Fitting a nanobody to bacterial 7,8-dihydroneopterin aldolase

A surface that mixes acidic and basic side chains, nonpolar patches and exposed backbone poses an awkward chemical problem. A binder must cover the nonpolar parts while replacing the hydrogen bonds that the polar parts make with water. The site considered here, a stretch of mostly helices and loops on the bacterial folate-pathway enzyme 7,8-dihydroneopterin aldolase, is such a surface, and the binder is a nanobody. All structures and outcomes are computational predictions, with no experimental measurement behind them.

Target sequence: MEIIRLNNMIFYAHHGYYRAERELGQKFEVDVEMECDLSRAVESDDLNDTINYKEVYEHISRIFNSSKFTLLETLADKIAQHILESFLVESVRIRVRKPQVSLNGFLDNVEVELFRSKGS

Starting nanobody: QVQLVESGGGLVQAGGSLRLSCAASGFTFSKPMMGWYRQAPGKQRELVAAIGYTGFEEYADFVEGRFTISRGNAKNTVYLQMNSLSVEDTAVYYCATGRFRSHHSWDGYWGQGTQVTVSS

Here is the predicted structure of the unmutated complex.
């Protein structure tokens, strides 16, 4: 199995628990890794034999912009399940980062990572 | 064996409407996407609309808001409401179930097609 990665996709959206997050919005960073069989595409050099990562990006963008979720876990799960159900991939790993939140210290971001694979 | 049965095609005057239906039967699918493709004489088969199990909808640019895809209560039936039809919409319309490699490259099963003819 080969991997296609979409690295550090940037979205501005209104997901979050706190009122300011939902009203003002914030930046989100997203990584997606898809396990897929690229052997045909390598042999044929045909766009019809690979996974069209531009279209995958467009689907992710619409999910980010069409709903509001309280938890990063919920958002990440929806994206992963959607990709797994819509595109011919064996598994999806997703990382969703929201920007720095500081109370008694500083950190670069909070990140949730989850993995989903083709089930019965 | 998976079977897709289209219905609702026919002859209609320009500006008119048609509603296509497709029922899937056979062995159990695990939440497949369903959709409609069309092929006019001398042209390549092209996506018209697709709908995910959870309701995510994809439309081709040429649809321009005139068509609406929907999924029946049992989720093994898909409909295409076509309004404001023009002569350029004349084609064989195919129901499909499966997953994208791309919007042009559907991995799955196809129906036999239903003819839609739009007269001036």
């Amino acid at each position: 199995m080969e991997i296609i990665r979409l690295n550090n996709m940037i979205f501005y959206a209104h997901h979050g628990y706190y009122r300011a997050e939902r009203e003002l919005g914030q930046k989100f960073e997203v990584d997606v890794e898809m396990e897929c069989d690229l052997s045909r595409a390598v042999e044929s050099d045909d766009l019809n034999d690979t996974i069209n990562y531009k279209e995958v990006y467009e689907h992710i963008s619409r999910i980010f912009n069409s709903s509001k979720f309280t938890l990063l876990e919920t958002l990440a799960d929806k994206i992963a399940q959607h990709i797994l159900e819509s595109f011919l991939v064996e598994s999806v790993r997703i990382r969703v980062r929201k920007p720095q939140v500081s109370l008694n210290g500083f950190l670069d971001n909070v990140e949730v990572e989850l993995f989903r694979s083709k089930g019965s | 064996q998976v079977q897709l049965v289209e219905s609702g095609g026919g002859l209609v005057q320009a500006g008119g409407s048609l509603r296509l239906s497709c029922a899937a039967s056979g062995f159990t699918f695990s939440k497949p996407m369903m959709g409609w493709y069309r092929q006019a004489p001398g042209k390549q088969r092209e996506l018209v609309a697709a709908i995910g199990y959870t309701g995510f909808e994809e439309y081709a640019d040429f649809v321009e808001g005139r068509f609406t895809i929907s999924r029946g209560n049992a989720k093994n039936t898909v409909y295409l409401q076509m309004n404001s039809l023009s002569v350029e919409d004349t084609a064989v319309y195919y129901c499909a179930t499966g997953r994208f490699r791309s919007h042009h490259s559907w991995d799955g099963y196809w129906g036999q097609g239903t003819q839609v003819t739009v007269s001036s």

Residues are numbered sequentially along each chain, without an antibody numbering scheme. The nanobody's binding loops are CDR1, CDR2 and CDR3. Each trial is made from, and compared with, the best design so far, initially the starting nanobody.

What happens when S102D puts an acidic side chain into the binder's CDR3? The variant ranks far worse. The original serine rests against target N52, whereas the aspartate variant cannot be placed on the target with confidence. Aspartate is larger and costlier to strip of water, so it may be a poor fit for a close, polar contact.

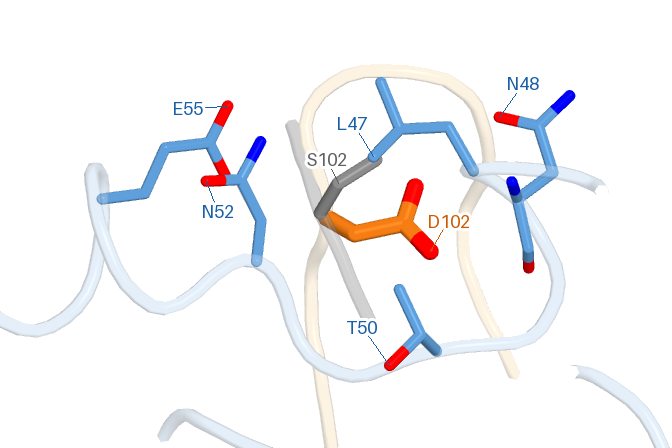
S102D laid onto the earlier design's pose, with the old side chain gray, the new one orange, and target residues including N48, N52 and E55 blue. Each close-up shows one of several predicted models, with close polar atoms joined by dashes; some don't hold up in repeat predictions, and the text doesn't count them.

How does F100D, which exchanges an aromatic ring in CDR3 for a carboxylate, fare? It is predicted to be strongly deleterious. Binder F100 lies against target H59, S86 and F87, and its backbone hydrogen-bonds to the backbones of S86 and L88. The variant has no reliable binding mode, plausibly because a short, charged group cannot replace the ring's broad nonpolar surface.

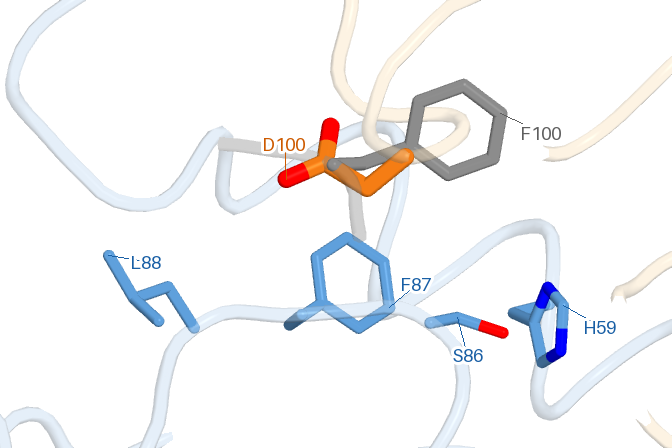
F100D beside target H59, S86, F87 and L88.

One position earlier in the loop, what does R99P do? It comes out far behind in the prediction. Binder R99 hydrogen-bonds to the backbone of target L84, F87 and V89 and lies along E85 through L88, also touching the like-charged K118. Proline has neither arginine's reach nor its hydrogen-bond donors, which may explain why no dependable complex emerges.

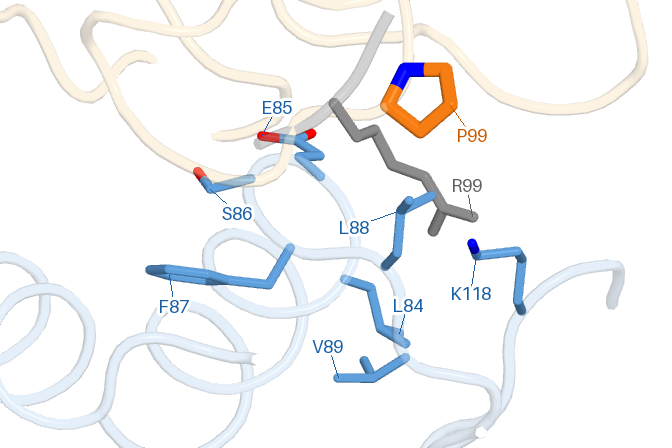
R99P with target L84 through V89 and K118.

What if CDR3 carries the substitution F100P? The design ranks much lower, and its position on the target is uncertain. Proline removes the ring that meets target H59 and F87, along with the amide hydrogen available for backbone pairing. Since aspartate keeps that hydrogen and also fares badly, loss of the aromatic ring is the simplest shared explanation.

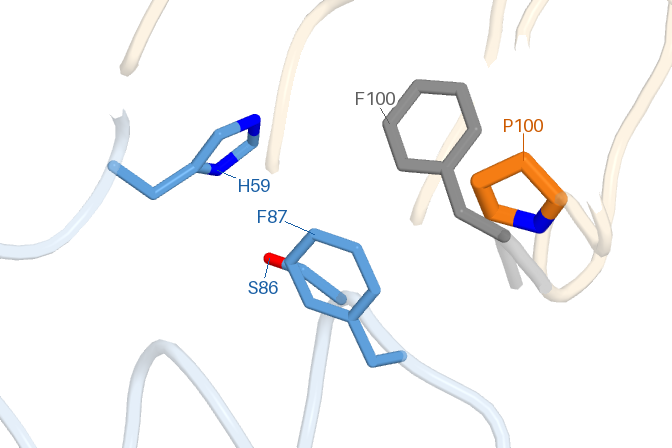
F100P superimposed on the earlier design's pose, near target H59, S86 and F87.

How does the binder respond to S102R, a long, basic side chain in CDR3? This substitution is predicted to be very harmful. The serine's contact with target N52 gives way to a model with no trustworthy placement. With both an acid and a base disfavored here, the likely need is for something small and uncharged.

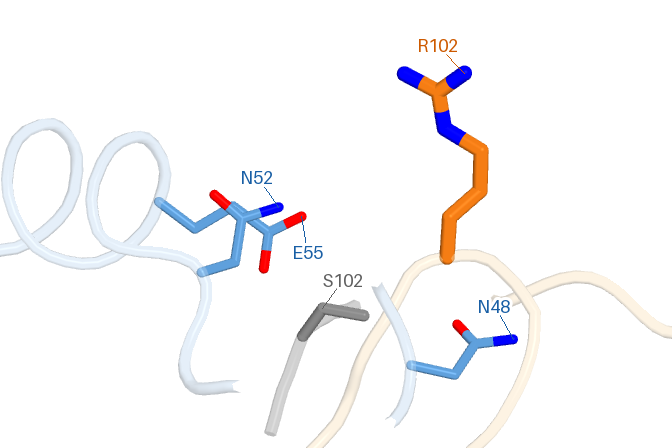
S102R laid onto the earlier design's pose, with target N48, N52 and E55.

What follows from shortening the next CDR3 residue with H103S? The result ranks far worse. Binder H103 leans on target E55, bonds to it through its own backbone, and also hydrogen-bonds to target H59. The variant yields no convincing arrangement, and serine is probably too short to span these helix residues as the imidazole ring does.

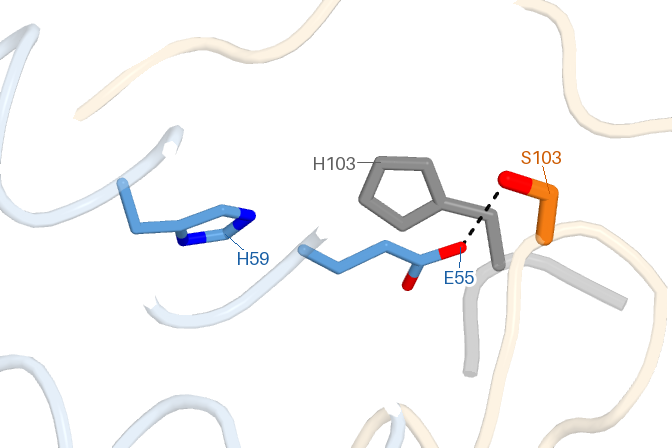
H103S next to target E55 and H59.

What is the effect of E58T/F100P, which alters CDR2 and CDR3 together? The pair falls far behind in the prediction, with no well-defined complex. Threonine cannot reproduce the salt bridge from binder E58 to target R62, and proline again removes the ring of binder F100. Because F100P alone ranks much lower, this trial says little about E58T.

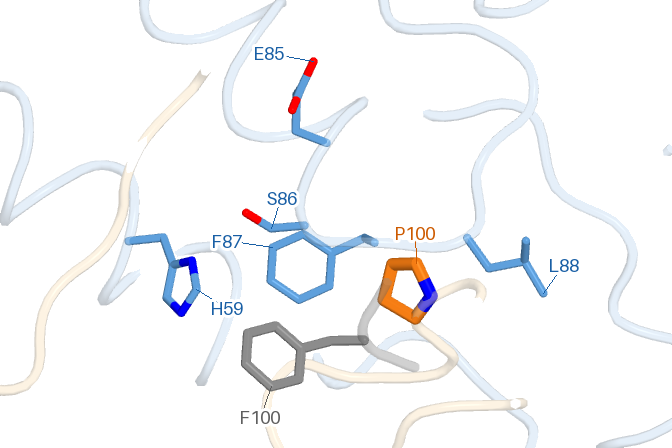
The F100P substitution of this pair, with target H59 and E85 through L88.

Where does R99G, which removes a CDR3 side chain altogether, place the design? It ranks much lower, and the nanobody finds no reliable seat. Glycine leaves nothing to reach the backbone of target L84, F87 and V89. Flexible glycine and rigid proline give the same outcome, which points to the missing arginine more than to loop stiffness.

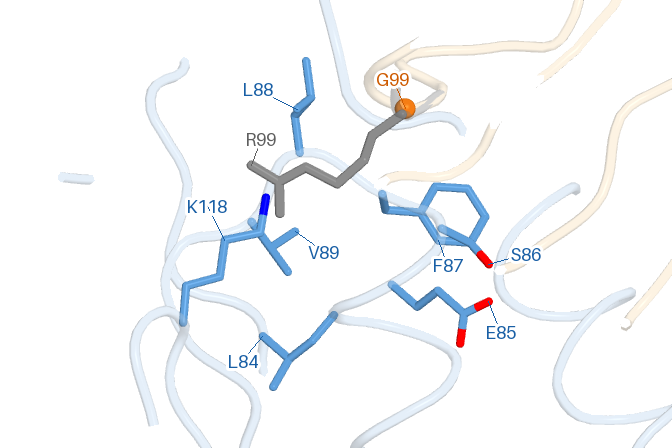
R99G alongside target L84 through V89 and K118.

Turning to CDR1, what comes of K31H? It is predicted to be neutral. Binder K31 only grazes target E85, and histidine makes no persistent contact, as might be expected at the rim of an interface. Binder F56 also loses its contact with target I63, at no evident cost. The starting nanobody remains the best design so far.

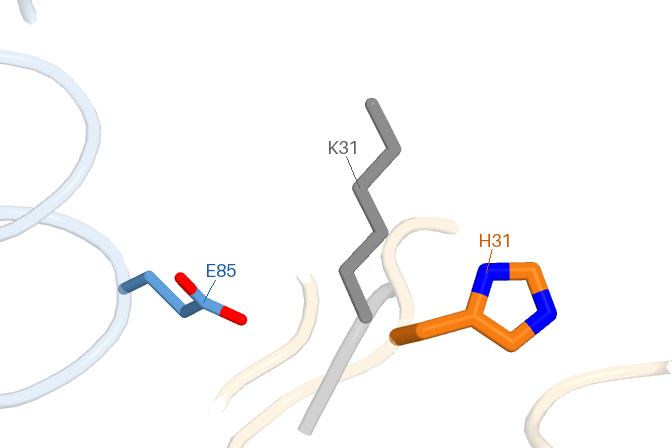
K31H near target E85.

What does D107E, which lengthens an acidic CDR3 side chain by one carbon, do? It ranks better and becomes the best design so far. Both aspartate and glutamate touch target L88, but glutamate also forms a salt bridge with target R40, so the extra reach is the likely benefit.

Elsewhere, binder R99 gains a hydrogen bond to the backbone of target E85, and its charge no longer sits close to target K118. The contact of binder F56 with target I63 and the backbone hydrogen bond from binder E57 to target R62 are lost.

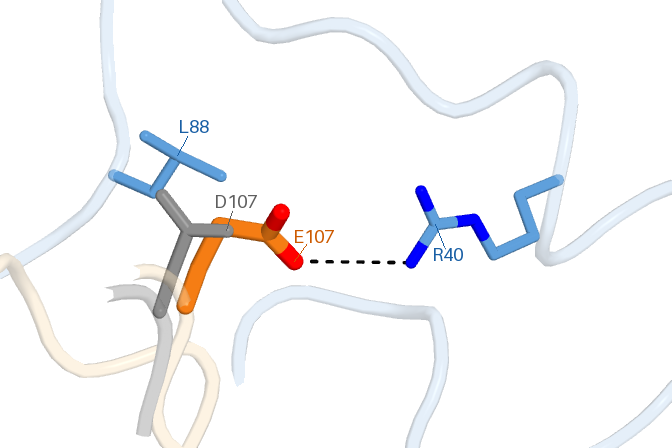
D107E with target R40 and L88.

With E107 in place, how does P32N/G52T, spanning CDR1 and CDR2, compare? It comes out ahead in the prediction, and both substitutions are carried forward. Binder position 32 has no lasting target contact before or after. Neither does binder G52, but threonine there sits against target E85 and hydrogen-bonds to it, a natural role for a hydroxyl near a carboxylate.

Binder Y53, F56 and E58 gain contacts with target E85, I63 and H59, respectively, while binder R99 loses its bond to the E85 backbone. The threonine offers the more visible explanation, but neither substitution is tested alone, and replacing proline could matter through loop shape.

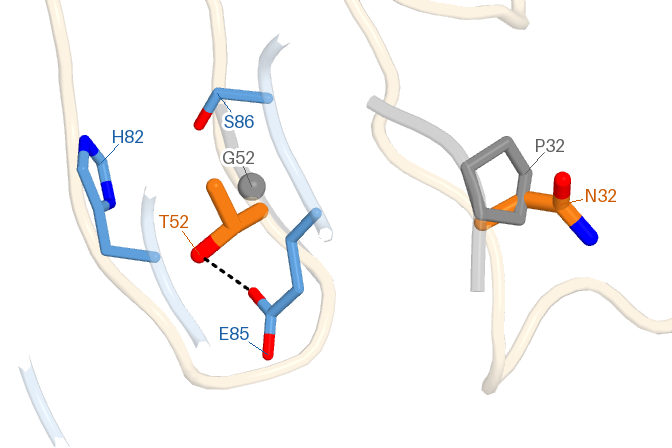
P32N/G52T with target H82, E85 and S86.

What happens when S105N swaps a hydroxyl for an amide in CDR3? The ranking is essentially unchanged, and serine stays. Either residue touches target N48 and hydrogen-bonds to its backbone, so these small polar side chains appear to do the same job.

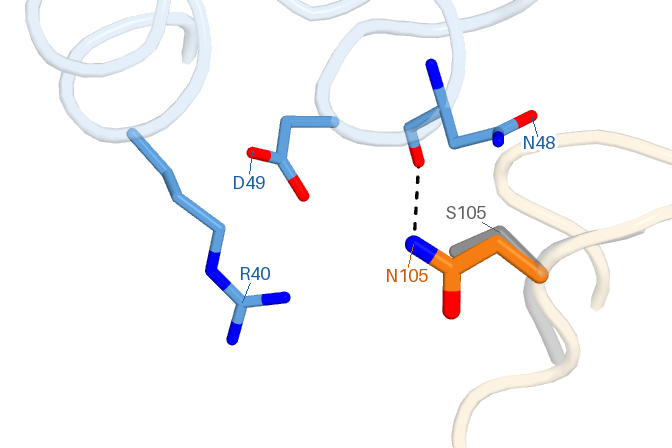
S105N near target R40, N48 and D49.

How does R101Q, which removes a positive charge from CDR3, turn out? It ranks worse and is not kept. Binder R101 sits near the like-charged target R40, touches D49, I51 and L88, and hydrogen-bonds to the backbones of D49 and N52. Glutamine relieves the charge pairing and keeps those bonds, but no longer reaches I51.

The surroundings shift too. Binder T52 loses its hydrogen bond to target E85, and T54 loses both its bond and its packing there. Meanwhile, binder Y53 gains a backbone bond to E85, F56 meets target H59, and S102 bonds to target N48. Arginine's long side chain may be worth more than its repulsion costs, though these shifts blur the cause.

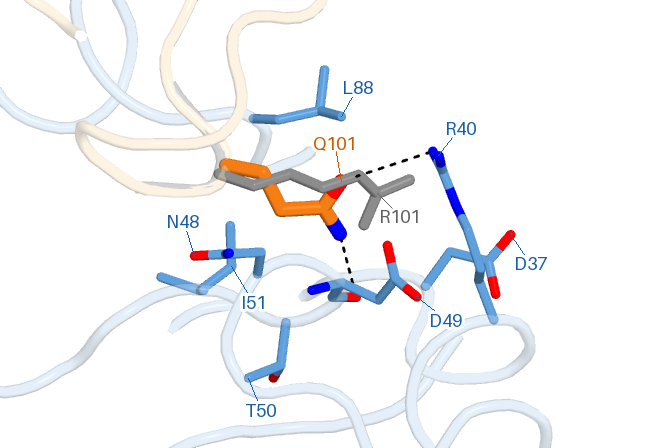
R101Q among target residues including R40, D49, I51 and L88.

What results when T54E adds a negative charge to CDR2? The substitution is predicted to be neutral, so threonine is retained. Binder T54 touches and hydrogen-bonds to target E85, whereas glutamate forms a salt bridge with target K78 instead. The backbones of binder M33 and Y53 pick up bonds to E85 as T52 loses its own, and binder F56 replaces E58 against target H59. The gains and losses seem to cancel, so a new salt bridge need not raise a design's rank.

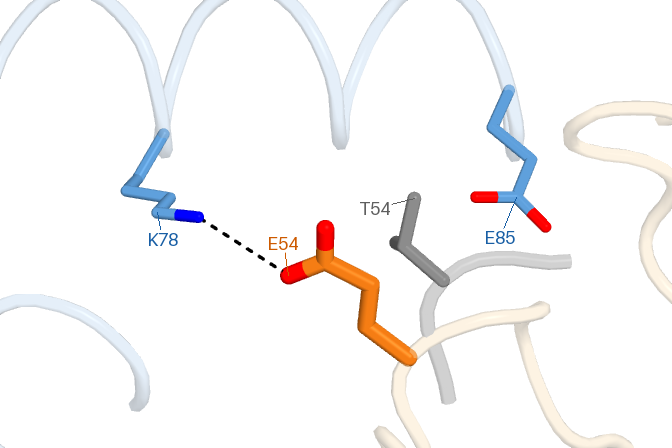
T54E with target K78 and E85.

Back in CDR3, how does the branched, nonpolar side chain of R99V perform? It is predicted to be severely deleterious, leaving the binding geometry unresolved. Valine's side chain cannot donate arginine's hydrogen bonds to the backbone of target L84, F87 and V89. Taken with proline and glycine, it suggests that this position needs length and hydrogen-bond donors.

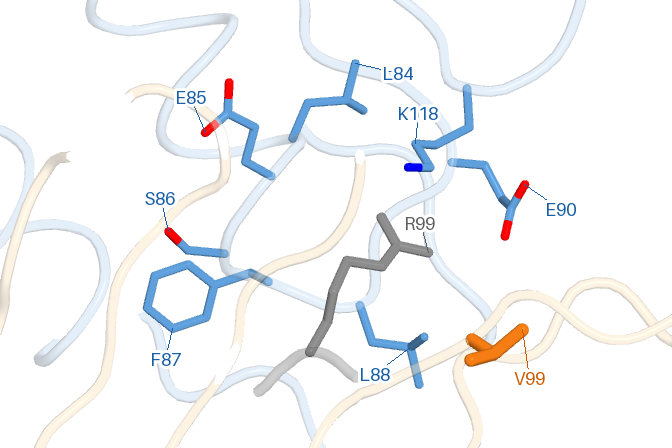
R99V overlaid on the earlier design's pose, with target L84 through L88, E90 and K118.

What about F56T/R101F, which takes an aromatic ring out of CDR2 and puts one into CDR3? The variant ranks far lower and has no credible placement. Before the change, binder F56 nestles against target R62, I63 and H82, a patch that threonine would probably cover poorly. Phenylalanine at binder position 101, in turn, has no side-chain donor for the backbone of target D49. Either substitution or both could be responsible.

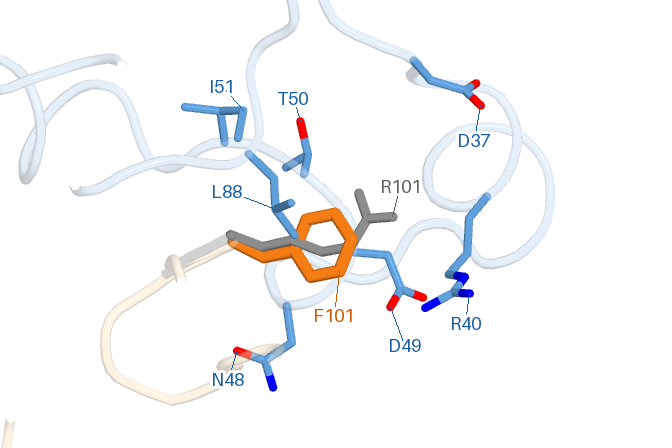
The R101F substitution of this pair, with target residues including R40, D49, I51 and L88.

What does Y53S, trading a bulky CDR2 side chain for a small polar one, do? It ranks higher and is kept. Tyrosine simply rests against target E85, whereas serine hydrogen-bonds to it through both side chain and backbone. Binder M33 also gains a backbone bond to E85, and binder F56 gains contact with target H59.

In exchange, binder T52 and T54 lose their hydrogen bonds to E85, and T54 no longer lies against it. A hydroxyl close to the main chain may let the loop hold this glutamate in a better geometry.

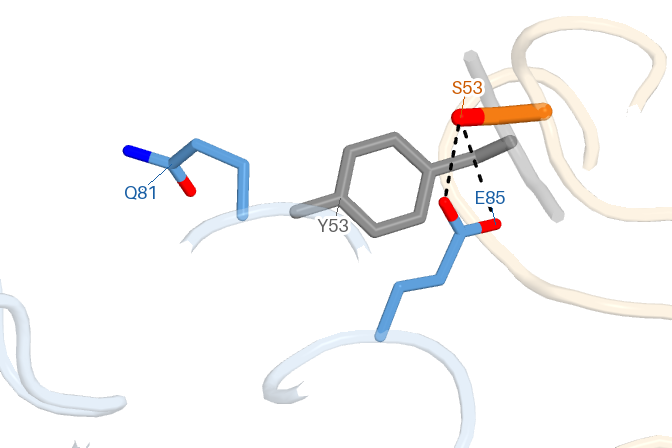
Y53S beside target Q81 and E85.

The best design overall carries P32N/G52T/Y53S/D107E. It ranks far better than the starting nanobody, and its interface is predicted with confidence.

Final nanobody: QVQLVESGGGLVQAGGSLRLSCAASGFTFSKNMMGWYRQAPGKQRELVAAITSTGFEEYADFVEGRFTISRGNAKNTVYLQMNSLSVEDTAVYYCATGRFRSHHSWEGYWGQGTQVTVSS

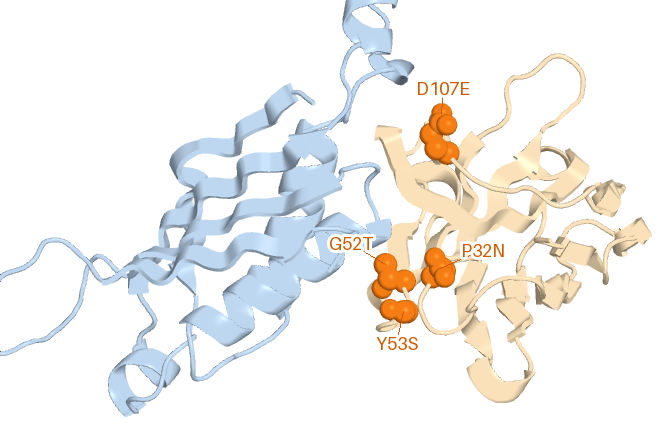
The whole final complex, with the target pale blue, the binder pale orange and the side chains that differ from the start as orange spheres.

Against this target, the predictions favor a CDR3 that engages exposed backbone. Binder R99 supplies a long hydrogen-bond donor for target L84, F87 and V89, and in the final model it also forms a salt bridge with target E90. Binder F100 sets an aromatic ring against target S86 and F87 while pairing backbone to backbone. Arginine is preferred at binder position 101, where it reaches target D49 and I51 despite the nearby R40. Position 102 favors a small, uncharged serine against target N52, and position 103 a histidine spanning target E55 and H59.

Around that core, the predictions favor an acid at binder position 107 long enough to reach target R40, and small hydroxyl-bearing residues at 52 and 53 facing target E85, with the caveat that T52 is only tested alongside N32. Binder F56 and E58 provide aromatic packing and a salt bridge at target R62, although no trial isolates either. Binder positions 31, 54 and 105 tolerate the polar alternatives tried. The changes to avoid are shortening R99, R101 or H103, replacing the ring of F100 with an acid or proline, and putting a larger, charged side chain at position 102.